# A nanobody against the CV_2116 domain-containing protein

The target is the CV_2116 domain-containing protein from Aliamphritea.

Target sequence: MIKAQHKGFLIFAAPEELADGGKWSVRVLIQRNLNTASVSKQKYFRSKNTCDSREEAEAHSIFYALRVIDGKIPGQNTNSLFSVI

Starting nanobody, numbered sequentially along its chain: DVQLVESGGGVVQPGGSLRLSCVASGYDSSSYLMGWYRQAPGKEREKVAHIFLNIFISYADSAKGRFTISRDESKNTVYLQMNSLRPEDTAAYYCRALNLLTNESYWGQGTLVTVSS

The predicted pose of the binder on its target:
């Protein structure tokens, strides 16, 4: 299910429950929104933050994706989503 | 500084409705998860609903189908529309702003909701 759109990208919150239980990862799938292309590129991005509930982790994940797309996260960007290889 | 002022609480009969408002200042809405929480006497504070940029909304099971969270960015206000109220909804209701960059929370002083016949 599409969670958000931003600057030509689709954003899907995808937090995971951590092995010790009770904590959730901040993880998000970012996909190029290609309305005419047959192949979309996508990538998971992960923050080091954790949350006490899945629901808070979902909000954090969407926020994190917005920052990745906007170029505000050092070392993480959407450049690979434009690669032909 | 973030400041939150709740209003709209009161006394209402079972089955009634109330609309709570939370006017926020000193914040950039794009970095905050906004929410409503409640605390009944002798109980721990619990989540009622969350909203982020009108793109993420969630409800506690006790609120689903009866309560609606919404926001008006032009007024810096978050609402909780409460319908089909029950005596167990009696509580102090608090607005929360969670800074998604720092994980720091800000709370309002609360507004009291009493549901009784």

Nothing here comes from a binding experiment; every structure and outcome is a prediction.

## The CDRs along the target helix

The first round makes the mutation L100I in the binder's CDR3, where leucine rests against target H60 and F63. Predicted affinity decreases sharply, and the starting design remains the running best. The model finds no reliable way to place the mutant on the target. Isoleucine matches leucine in size but branches at the β-carbon, next to the backbone, so the problem may be shape.

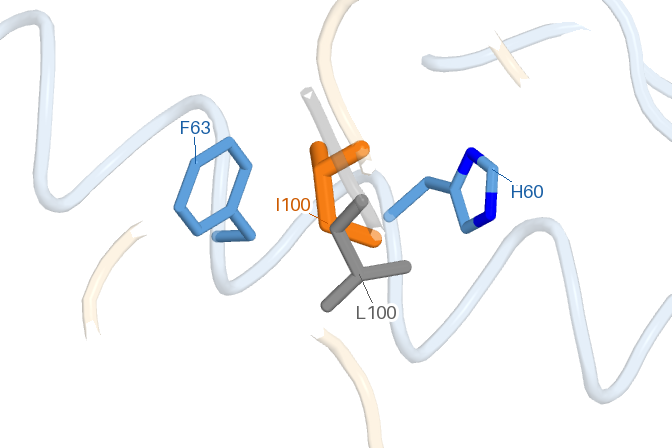
L100I beside target H60 and F63, with the old side chain in gray, the new one in orange and target residues in blue. Throughout, dashed lines are the polar contacts of just the one model drawn; the text goes by what most predictions agree on, which may be fewer bonds.

In CDR2, F56Y changes a ring that lies against target E55, E58, A59 and I62. The mutant is predicted to bind more tightly and becomes the running best. Tyrosine keeps those contacts, reaches target I2, and hydrogen-bonds to E58 and the backbone of E55. Its hydroxyl probably suits a site where nonpolar surface meets acidic residues.

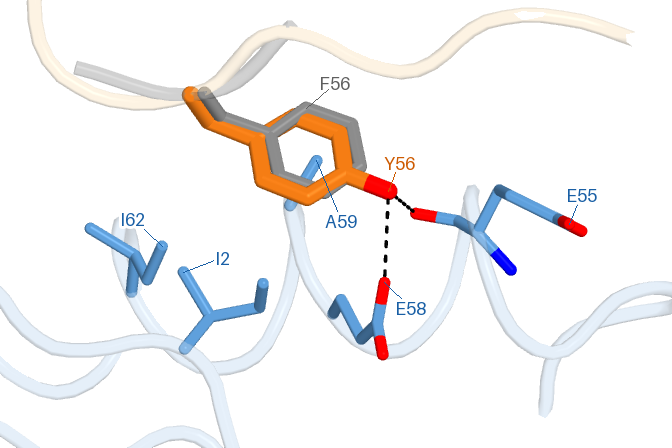
F56Y with target I2, E55, E58, A59 and I62.

S31D replaces a CDR1 serine in contact with target F63. Predicted affinity is essentially unchanged, so serine stays. Aspartate only grazes F63, which suggests that this contact contributes little.

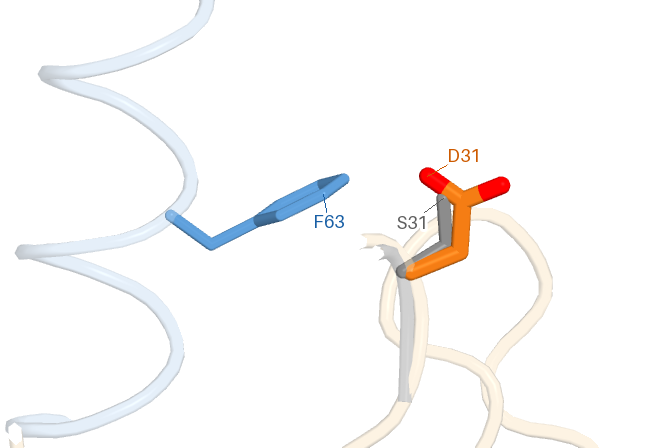
S31D next to target F63.

The next round pairs Y56F with R96L in CDR3. Binder Y56 holds the hydrogen bonds just described, and R96 forms a salt bridge with target E56. The predicted effect is negative, and neither mutation is kept. F56 retains the packing without the hydrogen bonds, while L96 has no lasting target contact. Binder K47 and S58 gain contacts with target E55, and binder L33 loses E56. Phenylalanine has already fared worse than tyrosine at position 56, so the salt bridge's separate value remains unknown.

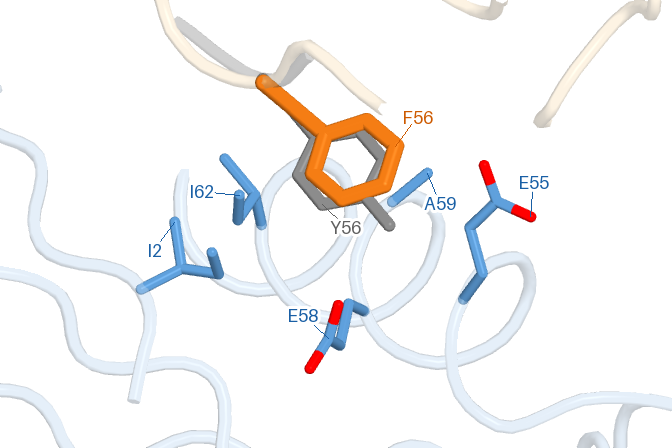
Y56F with target I2, E55, E58, A59 and I62.

L100W puts tryptophan in place of the leucine lying against target H60 and F63. This design is predicted to bind more weakly and is set aside. Tryptophan adds target A59, but the binder shifts. Its Y56 gains target E56 and its L101 gains I73, while in CDR1, S31 loses F63 and L33 loses E56 and A59. The double ring may be too large to fit without displacing its neighbors.

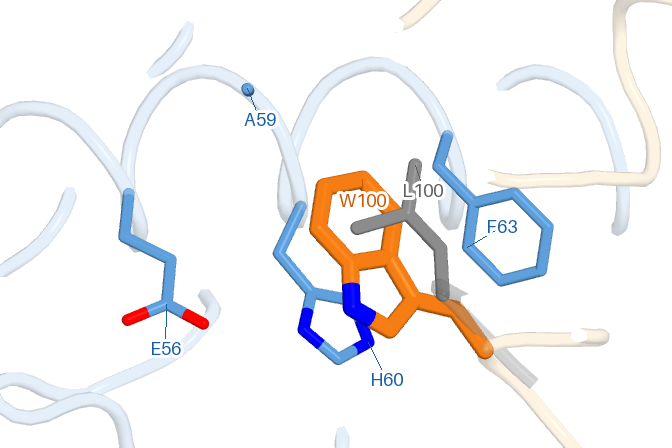
L100W with target E56, A59, H60 and F63.

I55L alters a CDR2 residue touching target A4, on a strand, and I62, on the helix. Predicted affinity increases, making this the running best. Leucine keeps both partners and adds target L66. Branching farther from the backbone probably lets it cover more of this hydrophobic patch.

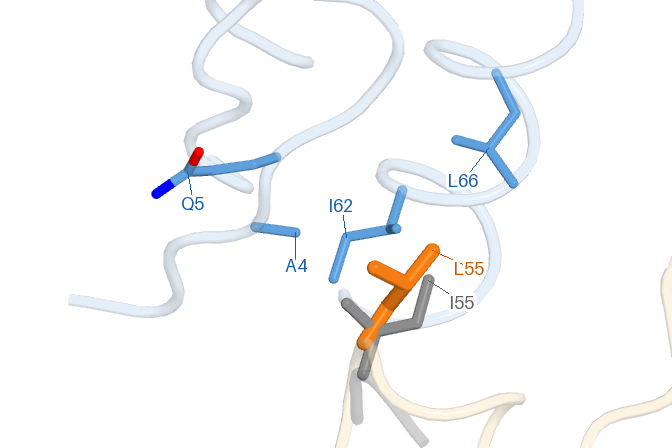
I55L with target A4, Q5, I62 and L66.

With L100T, threonine replaces the CDR3 leucine that meets target H60 and F63. By the model, the mutant is far less likely to bind, so leucine stays. No dependable bound arrangement emerges. Threonine is smaller and more polar, but it shares isoleucine's β-branch, strengthening the inference that this shape fits poorly here.

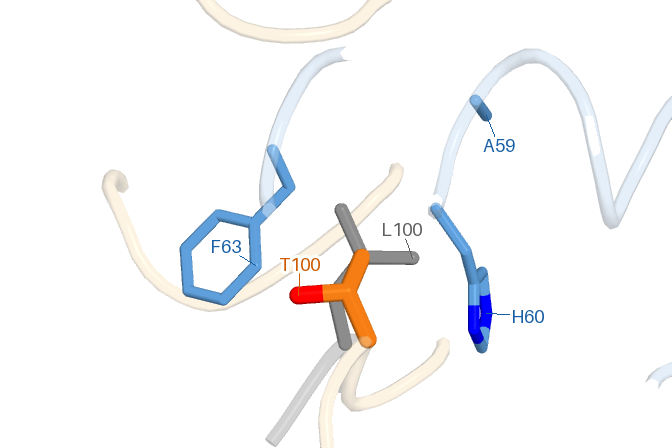
L100T near target A59, H60 and F63.

## Around target E56 and L66

L33Y enlarges a CDR1 leucine that sits against target E56 and A59. Predicted affinity decreases, and the mutation is dropped. Tyrosine touches the same residues, so the contacts do not explain the loss, though crowding is possible.

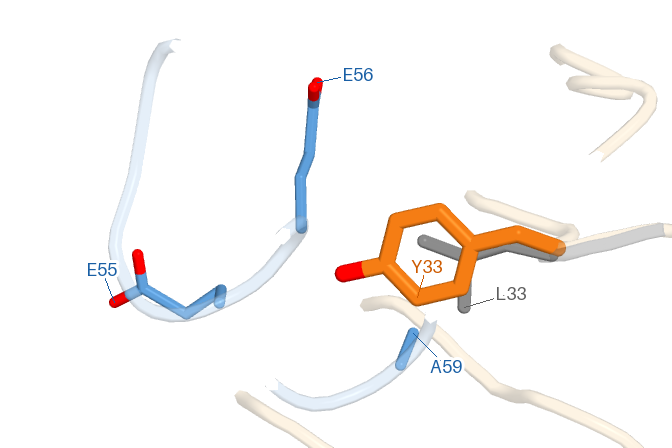
L33Y with target E55, E56 and A59.

In CDR3, L98R changes another leucine touching target E56. The predicted effect is negative, leaving the running best as it is. Arginine does form a salt bridge with E56. However, binder R96 already pairs with that glutamate, and another positive charge may not repay the cost of shedding its bound water.

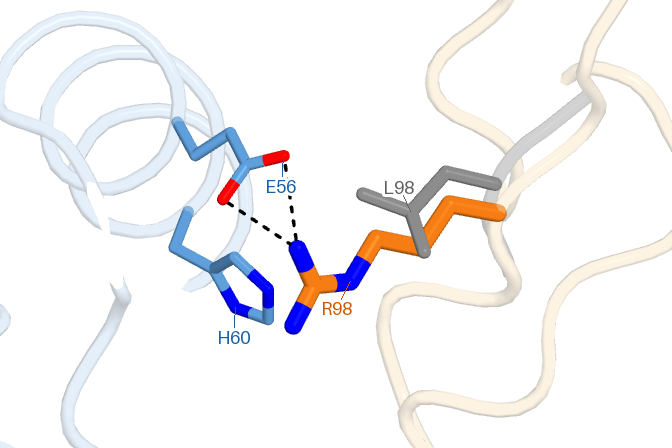
L98R with target E56 and H60.

S30W in CDR1 and H50R in CDR2 come together. Binder S30 only brushes target F63, and H50 is in similarly faint contact with E55 and E56. The double mutant is predicted to bind more weakly and is not carried forward. W30 lies against target H6 and L66, while R50 merely skims E55, without a salt bridge. Either large side chain could be responsible.

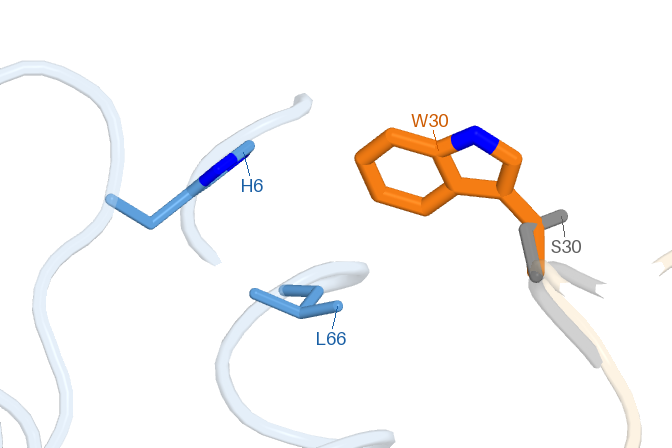
S30W with target H6 and L66.

S30G removes the serine side chain that brushes target F63. Predicted binding holds steady, and serine is retained. Glycine makes the same faint contact, so the serine hydroxyl appears dispensable.

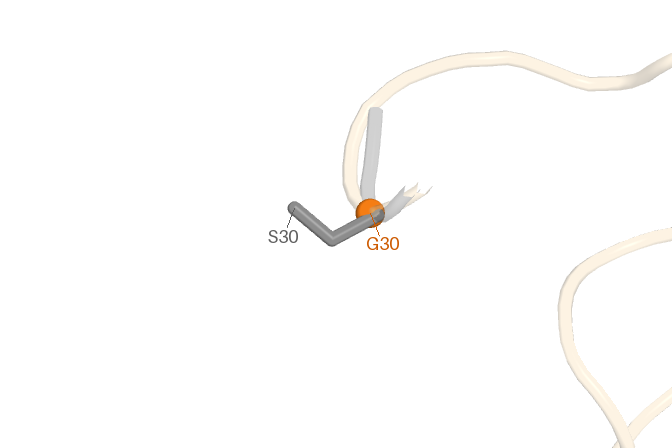
S30G, with no target residue close enough to draw.

L55P replaces the CDR2 leucine that spans target A4, I62 and L66. Predicted affinity decreases steeply, so leucine remains. Proline makes no persistent contact with the target, and binder F52 trades target L66 for A59. Proline probably lacks the reach of leucine or isoleucine, and its constrained backbone may also reshape the loop.

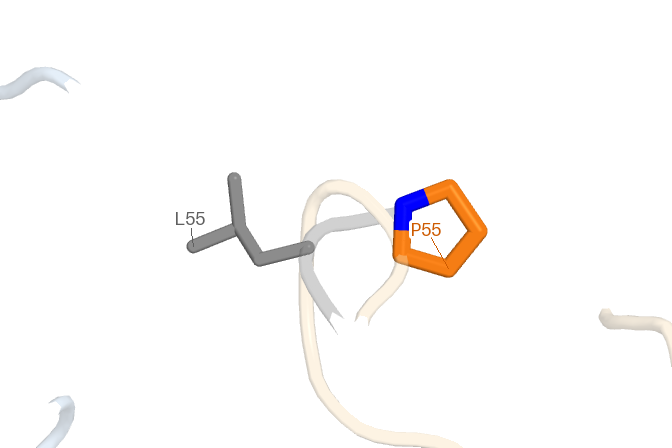
L55P, with the old binder overlaid on the new pose and no target residue close enough to draw.

## CDR2 and CDR3 around target E55, H60 and L66

This round combines H50N with L100F. Binder H50 lies at the fringe of target E55 and E56, and L100 rests on H60 and F63. The design is predicted to bind more tightly, and both mutations enter the running best. N50 has no stable target contact, F100 adds target A59 to leucine's partners, and binder N103 loses its hydrogen bond to H60. Phenylalanine has no β-branch and is smaller than tryptophan, so it plausibly fills the site well. Neither mutation is tested alone, however, so the credit cannot be assigned.

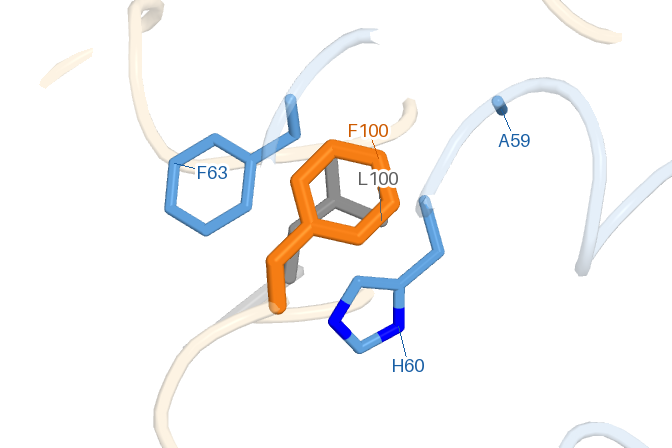
L100F with target A59, H60 and F63.

L98M and N103Q both fall in CDR3, where L98 now just grazes target E56 and N103 has no regular partner. The predicted effect is neutral, and neither is adopted. M98 makes no sustained contact, while Q103 touches target N49 and H60 and hydrogen-bonds to the backbone of T50. These contacts may be worth little, or the two mutations may offset each other.

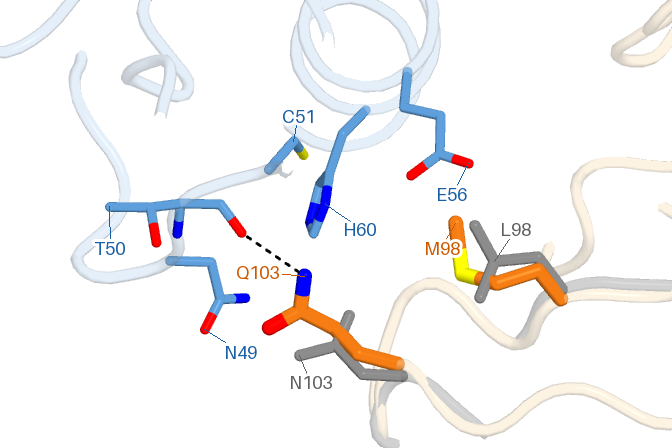
N103Q and L98M with target N49, T50, C51, E56 and H60.

S58N lengthens a CDR2 serine that by now only skims target E55. Predicted affinity stays about level, and the running best keeps serine. Asparagine sits more fully against E55 but gains no hydrogen bond, which may be why it adds nothing clear.

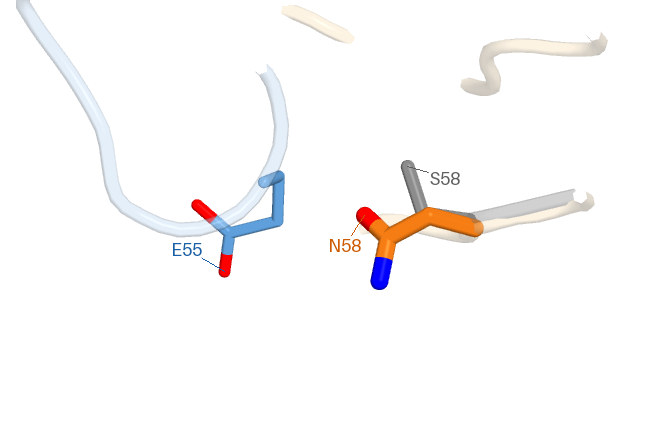
S58N beside target E55.

L53M, also in CDR2, changes a leucine in marginal contact with target L66. The mutant is about as likely to bind, by the model, and is not kept. Methionine's contact is equally slight, suggesting a position at the edge of the interface.

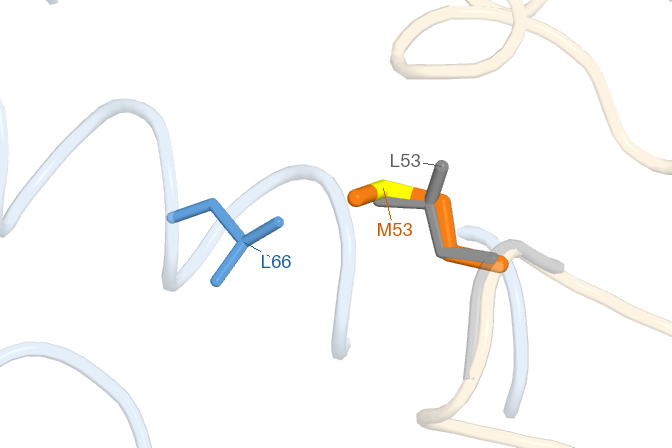
L53M beside target L66.

## The whole interface

The best design overall carries H50N, I55L, F56Y and L100F. It is predicted to bind far more tightly than the starting nanobody, and the model is confident of its interface.

Final sequence: DVQLVESGGGVVQPGGSLRLSCVASGYDSSSYLMGWYRQAPGKEREKVANIFLNLYISYADSAKGRFTISRDESKNTVYLQMNSLRPEDTAAYYCRALNFLTNESYWGQGTLVTVSS

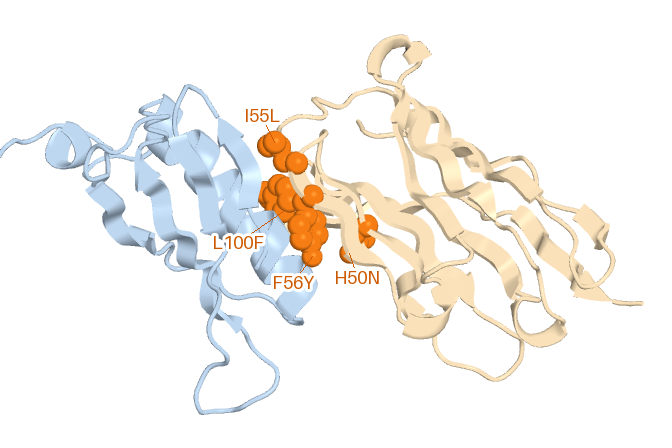
The final complex, with the target in pale blue, the binder in pale orange and side chains that differ from the start as orange spheres.

The predictions favor a binder that covers the nonpolar face of the target helix at A59, I62, F63 and L66. In CDR2, binder F52 lies across I62, F63 and L66, and leucine is the best residue tried at position 55, linking that patch to target A4. Position 56 favors tyrosine, which combines ring packing with hydrogen bonds to target E58 and the E55 backbone.

In CDR3, position 100 favors a hydrophobic side chain without a β-branch against target H60 and F63: leucine, or phenylalanine as tested alongside H50N. Binder L101 covers target F63 and R67, and R96 pairs with E56, although neither is varied alone. In CDR1, leucine is preferred to tyrosine at position 33, beside target E56 and A59.

The predictions argue most strongly against isoleucine or threonine at binder position 100 and proline at 55. They also disfavor tryptophan at 100, arginine at 98, and S30W combined with H50R. The modest changes tried at binder positions 30, 31, 53 and 58 make little difference. Across this interface, a new contact or salt bridge does not by itself raise predicted affinity, and side-chain shape at the central positions appears to matter more.